# A minibinder at the cysteine loop of an MIP18 family-like protein

A cysteine, set in a loop between a methionine and a proline, was the most distinctive residue of the site on this bacterial MIP18 family-like domain-containing protein. Nearby helices added hydrophobic side chains and a scattering of charges. All structures and outcomes described here came from computational prediction and assessment of the interface, not from measurement.

Target sequence: MEKREILEILKRVYDPDYVDQSIVDMGLVSEEDITIKDQEIQIAYGLTAPMCPFSAAIGLMIQYAIEKKLGLPVTVRLKEEHRQAGVMEEVLKDPQKCQELISKLHEFGIMERCVRL

Starting binder, 92 residues: MISKKEVLAGFEDLIEEFTGEAKAESRKYKYELYFLFDQYDIEEIPEDHAEALLKAVRESAEALRKGEKDSAEKIKNIFRQIMFEYIEEELQ

Co-folded model of the target and the binder:
């Protein structure tokens, strides 16, 4: 399993605001942002705008896409250049909050529309 | 102060005033609010903020119904700015 394989999966993940460009096409995740250690995957991601209402949710869509395709554990982190990175780190570390957000991504149809595997 | 449940219920009522693309756009704002409230653990907001958010969404939906996509986009940015100004004050 190589970083290029992970990038191909991420080319099928989209920001809810941008239907024609994946998060890879937009430069929100690149090869340098991916770390692979003993079949554990770590991904740092960016946002399209500083006022993004999906700050943690985009990270969860990344996690979902890779775990669904590869079946490997994925840790996601919002890049430190974003003001909300610290707050989102606490959200992303909370399993109950993450499950709640993932459930709503499915319920609202956002996961299906933005994760196009 | 008005609870997130009451705010989101007001958006449900607003969404039902529209059809088609305008309705779908209005529903996106409700989803955006839900994620903002949940990601930042916001349980209530000032009533004047809630009123401003509902007004912004109504204007966006009305602009979109008229085919004024540039106006709808500007109103979207106003909506997000209202919420992030409040979030920044609460995060301090």
């Amino acid at each position: 399993m190589e970083k290029r394989e992970i990038l191909e999966i991420l080319k099928r993940v989209y920001d809810p605001d941008y239907v024609d460009q994946s998060i890879v096409d937009m430069g929100l995740v690149s090869e340098e942002d991916i770390t692979i250690k003993d079949q554990e995957i770590q991904i740092a991601y960016g946002l399209t705008a500083p006022m993004c209402p999906f700050s943690a949710a985009i990270g969860l869509m990344i996690q979902y896409a890779i775990e669904k395709k590869l079946g490997l554990p994925v840790t996601v982190r919002l890049k430190e250049e974003h003001r909300q990175a610290g707050v989102m780190e606490e959200v992303l570390k909370d399993p109950q909050k993450c499950q709640e957000l993932i459930s709503k991504l499915h319920e609202f149809g956002i996961m299906e529309r933005c994760v196009r595997l | 102060m008005i609870s997130k449940k009451e705010v989101l219920a007001g958006f449900e009522d607003l969404i039902e005033e529209f059809t088609g693309e305008a309705k779908a756009e209005s529903r996106k704002y409700k989803y955006e609010l839900y994620f903002l409230f949940d990601q930042y653990d916001i349980e209530e907001i000032p009533e004047d903020h809630a009123e401003a958010l509902l007004k912004a969404v109504r204007e966006s939906a009305e602009a979109l119904r008229k085919g004024e996509k540039d106006s709808a986009e500007k109103i979207k940015n106003i909506f997000r700015q209202i919420m992030f100004e409040y979030i920044e004050e609460e995060l301090q």

The binder met the site mainly through helices 2 and 4. All mutations were in the binder, and each mutant was made from and compared with the parent, the best design up to that point.

## Helices 2 and 4 against the hydrophobic surface

With glutamate in place of Lys28, leucine in place of Phe35 and histidine in place of Tyr40, predicted binding was far poorer. No reliable pose emerged. In the parent, Phe35 lay among the target's Phe54, Ala57, Leu101, Lys104, Leu105, Phe108 and Ile110, and Tyr40 covered its Gln84, Val87 and Met88. Smaller side chains may have filled these surfaces poorly, although no mutation could be blamed individually.

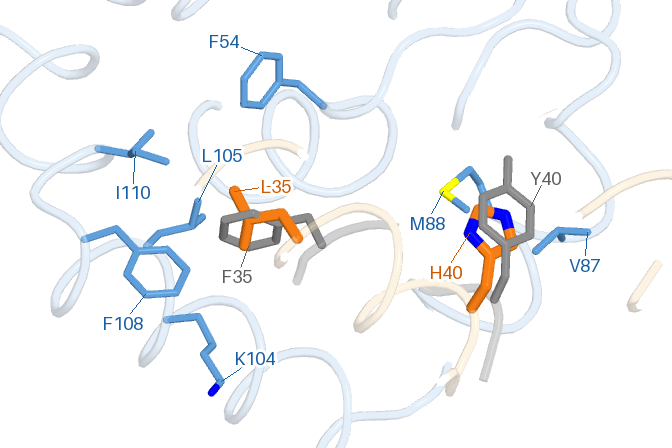
Leucine in place of Phe35 and histidine in place of Tyr40 near target Phe54, Met88 and Phe108, with old side chains gray, new ones orange and target residues blue. Only one of the repeated predictions is pictured each time, with dashes for its possible hydrogen bonds; the text follows the consensus of the predictions, so the two can differ.

The mutant with phenylalanine in place of Tyr40, tryptophan in place of Arg80 and valine in place of Phe84 was predicted to bind far less avidly than the parent. Phe40 kept the tyrosine's contacts, but Trp80 could not reproduce arginine's salt bridge to target Asp17, and Val84 fell short of target Cys52. The binder's Gln39 also lost a hydrogen bond to the backbone of target Ala57.

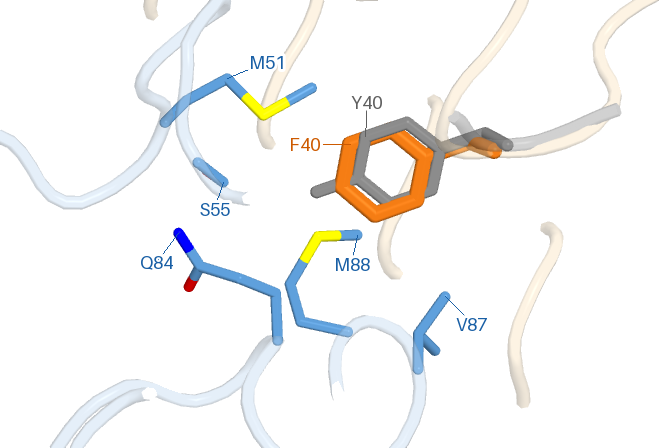
Phenylalanine in place of Tyr40, with target Met51, Gln84, Val87 and Met88.

Methionine in place of Tyr34, valine in place of Phe35 and methionine in place of Arg80 gave a mutant expected to bind far less tightly. The complex could not be modelled with confidence. These mutations removed aromatic rings that had rested against target Lys104 and Phe108, along with the charge paired with target Asp17, and any of these losses could have mattered.

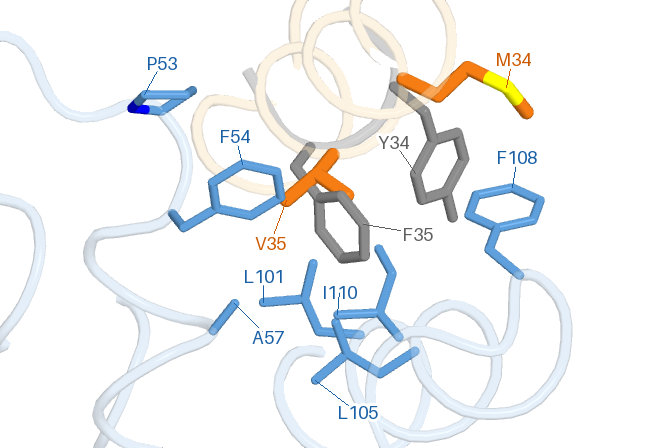
Valine in place of Phe35 and methionine in place of Tyr34, with target Phe54, Leu105 and Phe108.

## The rim of the site

With phenylalanine in place of Lys28, predicted binding was comparable to the parent's. The lysine had only grazed target Asp17, whereas the ring settled against target Pro16 and Phe54. Extra hydrophobic contact at this edge apparently added little.

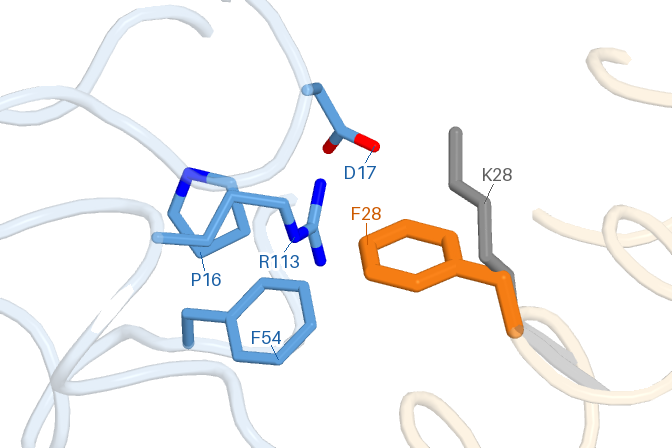
Phenylalanine in place of Lys28, with target Pro16, Asp17 and Phe54.

The mutant with arginine in place of Tyr31 was predicted to bind less avidly. Tyrosine had touched target Phe108 and Ile110; arginine kept only Phe108 and brought its positive charge near target Arg113. Repulsion and reduced packing plausibly explained the decline, which also came with loss of the salt bridge from binder Lys76 to target Asp17.

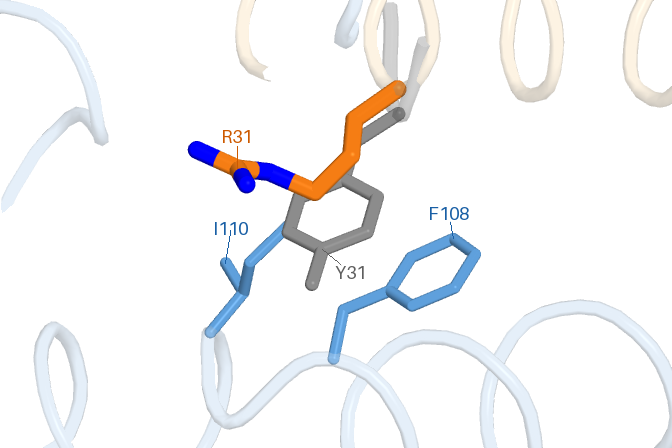
Arginine in place of Tyr31, with target Phe108 and Ile110.

## Around the target's cysteine loop

Valine in place of Leu36 was expected to tighten binding, and this mutant became the parent. Both side chains rested on target Pro53, but with valine present the binder's Met83 and Phe84 reached that proline too. The shorter branched side chain may have let helix 4 close in on the loop.

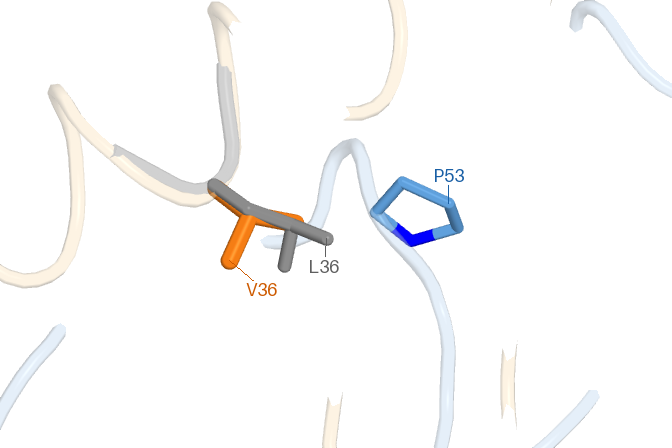
Valine in place of Leu36, with target Pro53.

With tryptophan in place of Phe35, lysine in place of Val36 and tyrosine in place of Gln39, modelled binding was far poorer. The binder shifted on the target. Trp35 left the pocket lined by target Phe54, Leu105 and Phe108, Lys36 lost target Pro53, and Tyr39 lacked glutamine's hydrogen bonds to the backbone of target Pro53, Ala56 and Ala57. Together, the larger side chains seemed too bulky for the original fit.

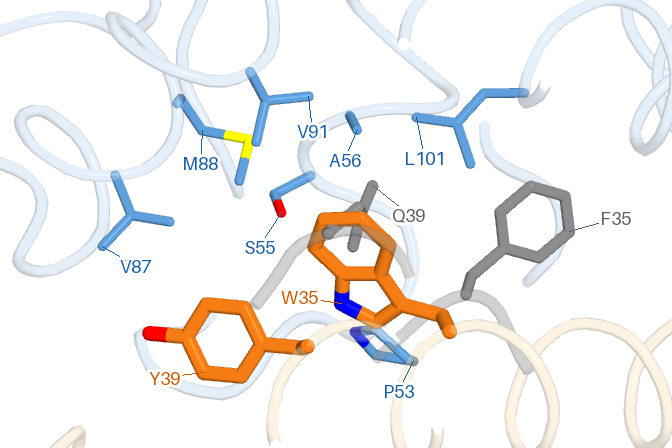
Tryptophan in place of Phe35 and tyrosine in place of Gln39, with target Pro53, Ala56, Met88 and Leu101.

The mutant with phenylalanine in place of Gln39, leucine in place of Tyr40 and methionine in place of Gln81 was predicted to bind far less avidly. It had no dependable pose. Gln81 had touched target Met51, and Tyr40 the helix bearing target Val87. One possible cause was that phenylalanine could not supply Gln39's hydrogen bonds to the target backbone.

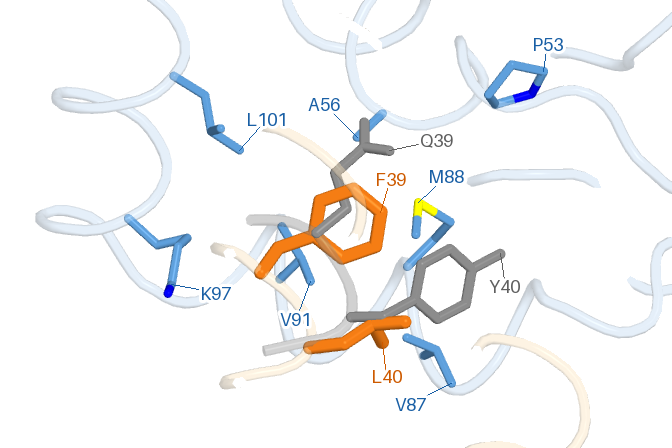
Phenylalanine in place of Gln39 and leucine in place of Tyr40, with target Ala56, Val87 and Met88.

Alanine in place of Ser60 gave a mutant expected to bind as well as the parent. This position lay on helix 3, where neither residue made lasting contact with the target.

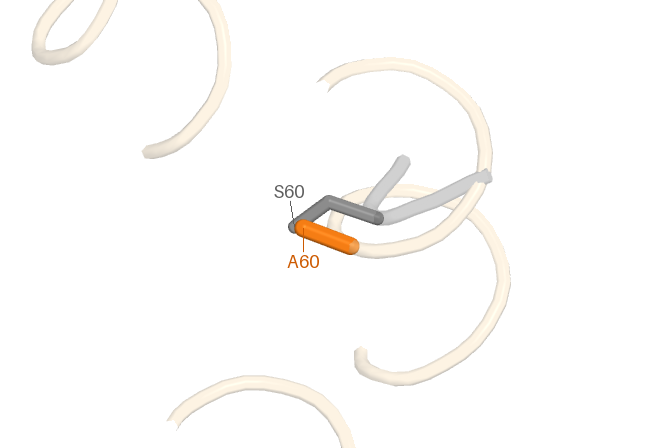
Alanine in place of Ser60, with no target residue close enough to be drawn.

With alanine in place of Val36, predicted binding was poorer. Alanine still touched target Pro53, but binder Met83 lost that proline and binder Phe35 lost target Ala57. Since valine had also outperformed leucine, an intermediate size appeared to support the surrounding packing best.

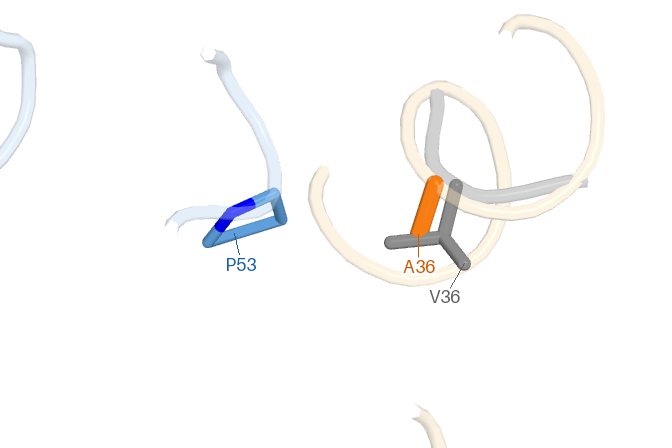
Alanine in place of Val36, with target Pro53.

The mutant with valine in place of Phe84 was predicted to bind about as well as the parent. The ring had spanned target Met51, Cys52 and Pro53, while valine reached only Met51. The binder's Ile87 and Leu91 gained contact with that methionine, perhaps compensating. This mutation alone was therefore unlikely to explain the earlier triple mutant that contained it.

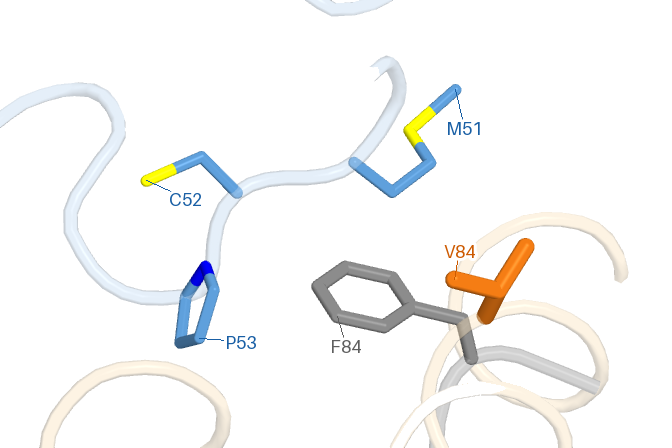
Valine in place of Phe84, with target Met51, Cys52 and Pro53.

Leucine in place of Gln39, arginine in place of Tyr40 and leucine in place of Phe84 were together expected to loosen binding greatly. No convincing pose was found. Leucine could not replace Gln39's hydrogen bonds, and arginine put a charge where the tyrosine ring had covered target Val87 and Met88; both were plausible causes.

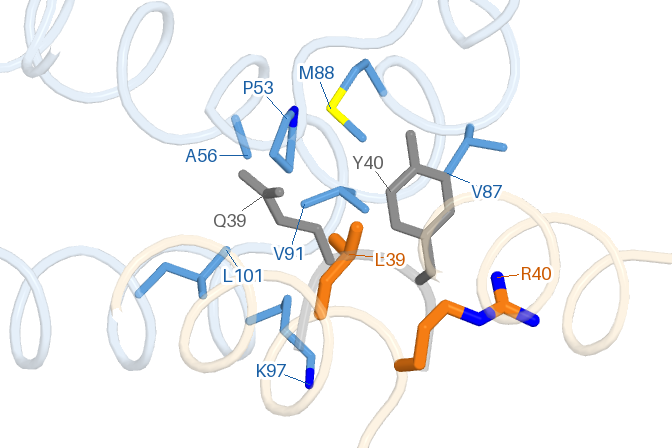
Leucine in place of Gln39 and arginine in place of Tyr40, with target Ala56, Val87 and Met88.

With asparagine in place of Arg80, methionine in place of Phe84 and tyrosine in place of Leu91, computed binding was far poorer. Asn80 stayed on target Pro53 but gave up the salt bridge to target Asp17, which binder Lys28 now engaged. Met84 lost target Cys52, and Tyr91 only brushed target Val87. Helix 2 also shed contacts, suggesting a disturbance beyond the mutated helix.

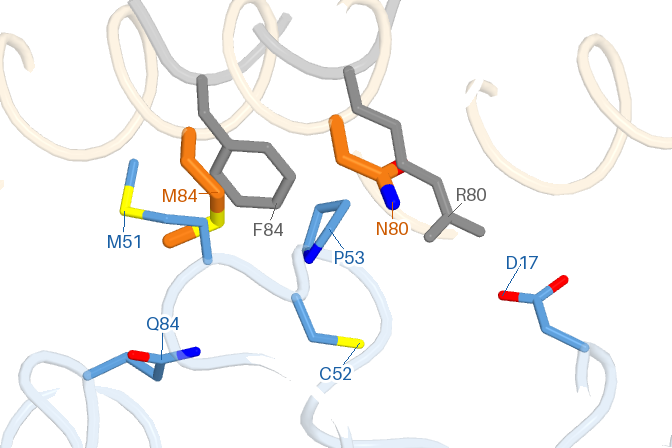
Methionine in place of Phe84 and asparagine in place of Arg80, with target Asp17, Met51, Cys52 and Pro53.

## The target's lysine-bearing helix and the periphery

The mutant with glycine in place of Tyr34, leucine in place of Phe35 and leucine in place of Phe84 was predicted to bind far less avidly. Gly34 made no stable contact, Leu35 retained only target Phe54, and Leu84 scarcely reached target Cys52. The binder's Asp38 traded its salt bridge with target Lys97 for one with Lys104. The largely vacated pocket probably contributed, and glycine may also have weakened the helix.

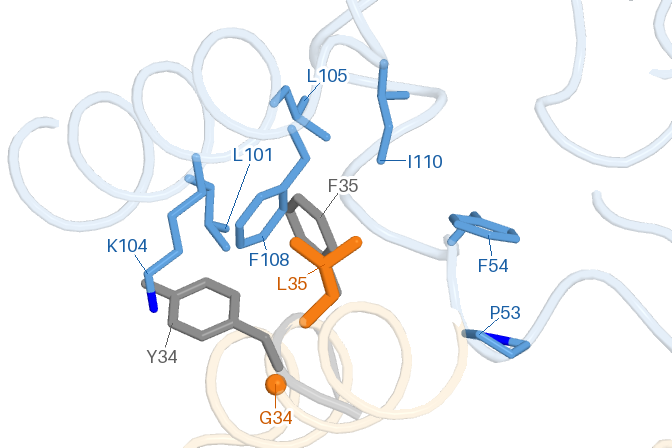
Leucine in place of Phe35 and glycine in place of Tyr34, with target Phe54, Lys104 and Phe108.

Lysine in place of Glu73 was expected to leave binding as tight as the parent's. Neither side chain engaged the target consistently, so the reversed charge on helix 4 had no evident partner.

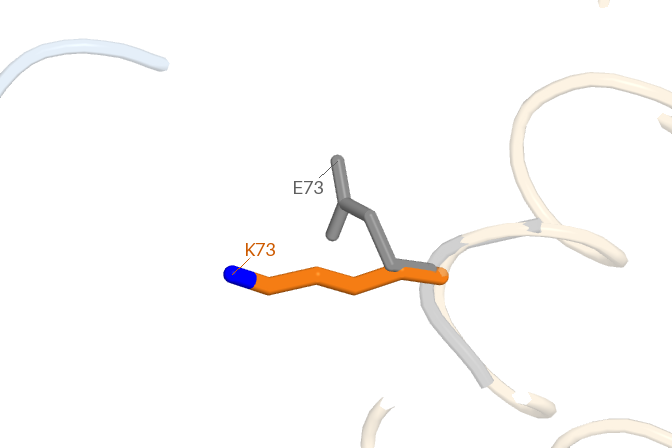
Lysine in place of Glu73, with no target residue close enough to be drawn.

With glutamate in place of Tyr34, alanine in place of Asp38 and glutamate in place of Gln39, predicted binding was better, and this mutant became the parent. Glu34 stayed against target Phe108 and formed a salt bridge with target Lys104, despite nearby Glu107. Ala38 gave up aspartate's salt bridge to target Lys97 but kept the backbone hydrogen bond to it, touched Lys104, and removed a negative charge from beside target Glu100.

Glu39 preserved glutamine's packing on target Ala56, Met88 and Leu101 and hydrogen-bonded to the backbone of target Ser55 and Ala56. A carboxylate generally suits the exposed backbone amides at the start of a helix. Better charge matching may have produced the gain, but the three mutations were not tested separately.

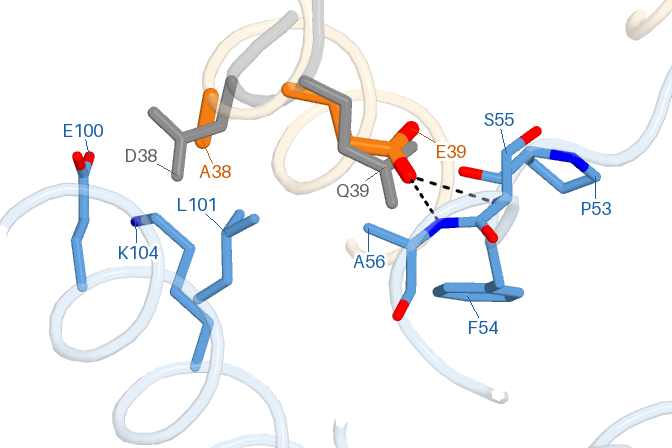
Glutamate in place of Gln39 and alanine in place of Asp38, with target Ser55, Ala56, Glu100 and Lys104.

The mutant with leucine in place of Gly10, aspartate in place of Glu32 and aspartate in place of Glu88 was predicted to bind about as well as the parent. Position 10 remained out of contact. The shorter Asp32 lost target Phe54 but kept Pro53 and no longer lay close to the like charge of target Asp17, while Asp88 maintained the salt bridge to target Arg83.

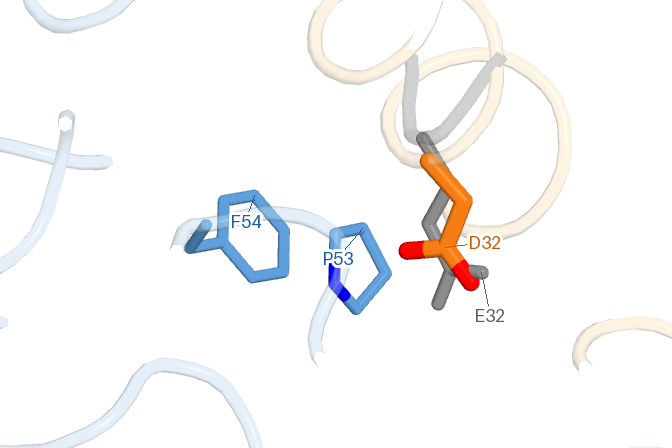
Aspartate in place of Glu32, with target Pro53 and Phe54.

Isoleucine in place of Tyr29 was expected to loosen binding. Neither residue steadily touched the target, so direct contacts offered no explanation. The salt bridge from binder Glu34 to target Lys104 disappeared, hinting at an indirect effect on helix 2.

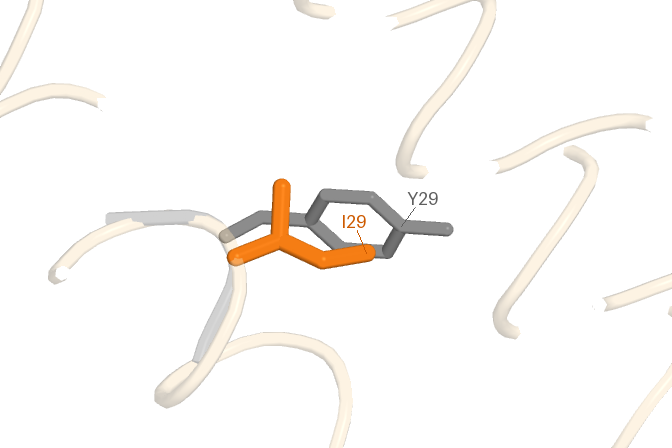
Isoleucine in place of Tyr29, with no target residue close enough to be drawn.

With glutamate in place of Asp41, predicted binding was poorer. Aspartate, in the loop after helix 2, had formed a salt bridge with target Lys97. Glutamate merely lay against that lysine and approached target Asp94, so its extra methylene seemed to carry the charge from an attractive position to a repulsive one.

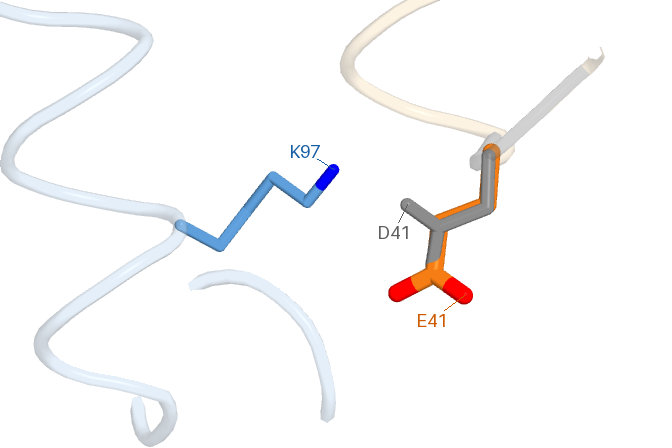
Glutamate in place of Asp41, with target Lys97.

## The complex and the target's preferences

The best design carried valine in place of Leu36, glutamate in place of both Tyr34 and Gln39, and alanine in place of Asp38. It was predicted to bind better than the starting binder, with a confidently modelled interface.

Final binder: MISKKEVLAGFEDLIEEFTGEAKAESRKYKYELEFVFAEYDIEEIPEDHAEALLKAVRESAEALRKGEKDSAEKIKNIFRQIMFEYIEEELQ

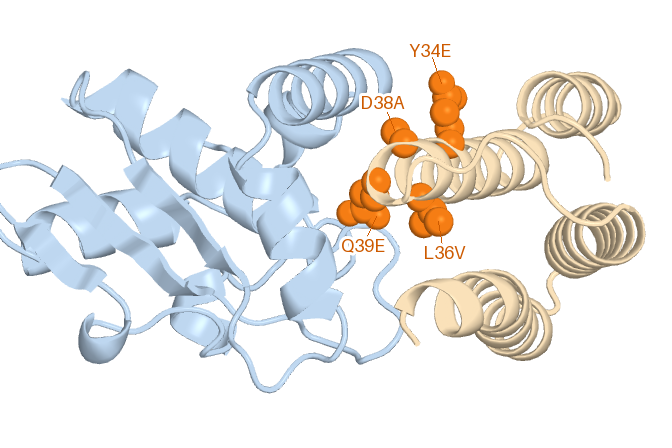
The whole final complex, with the target pale blue, the binder pale orange and side chains that differ from the start as orange spheres.

The predictions favored a hydrophobic center on binder helix 2: Phe35 in the pocket formed by target Phe54, Leu101, Leu105 and Phe108, a compact valine at 36 on target Pro53, and tyrosines at 31 and 40 against target Phe108 and Met88, respectively. Binder position 39 appeared to need glutamate or glutamine to hydrogen-bond with the target backbone. Around this center, they favored the combination of Glu34, Ala38 and Glu39, with Glu34 facing target Lys104, Asp41 paired with target Lys97, and Arg80 with target Asp17. Binder positions 28, 32, 84 and 88 allowed some variation.

Every mutant that replaced Phe35, Tyr40 or Arg80, or put a hydrophobic residue at 39, fared far worse in the predictions, although each carried other mutations too. Single mutations argued more directly against positive charge at binder position 31, a side chain as small as alanine at 36, a longer acid at 41, and isoleucine in place of Tyr29, even though that tyrosine made no steady contact with the target.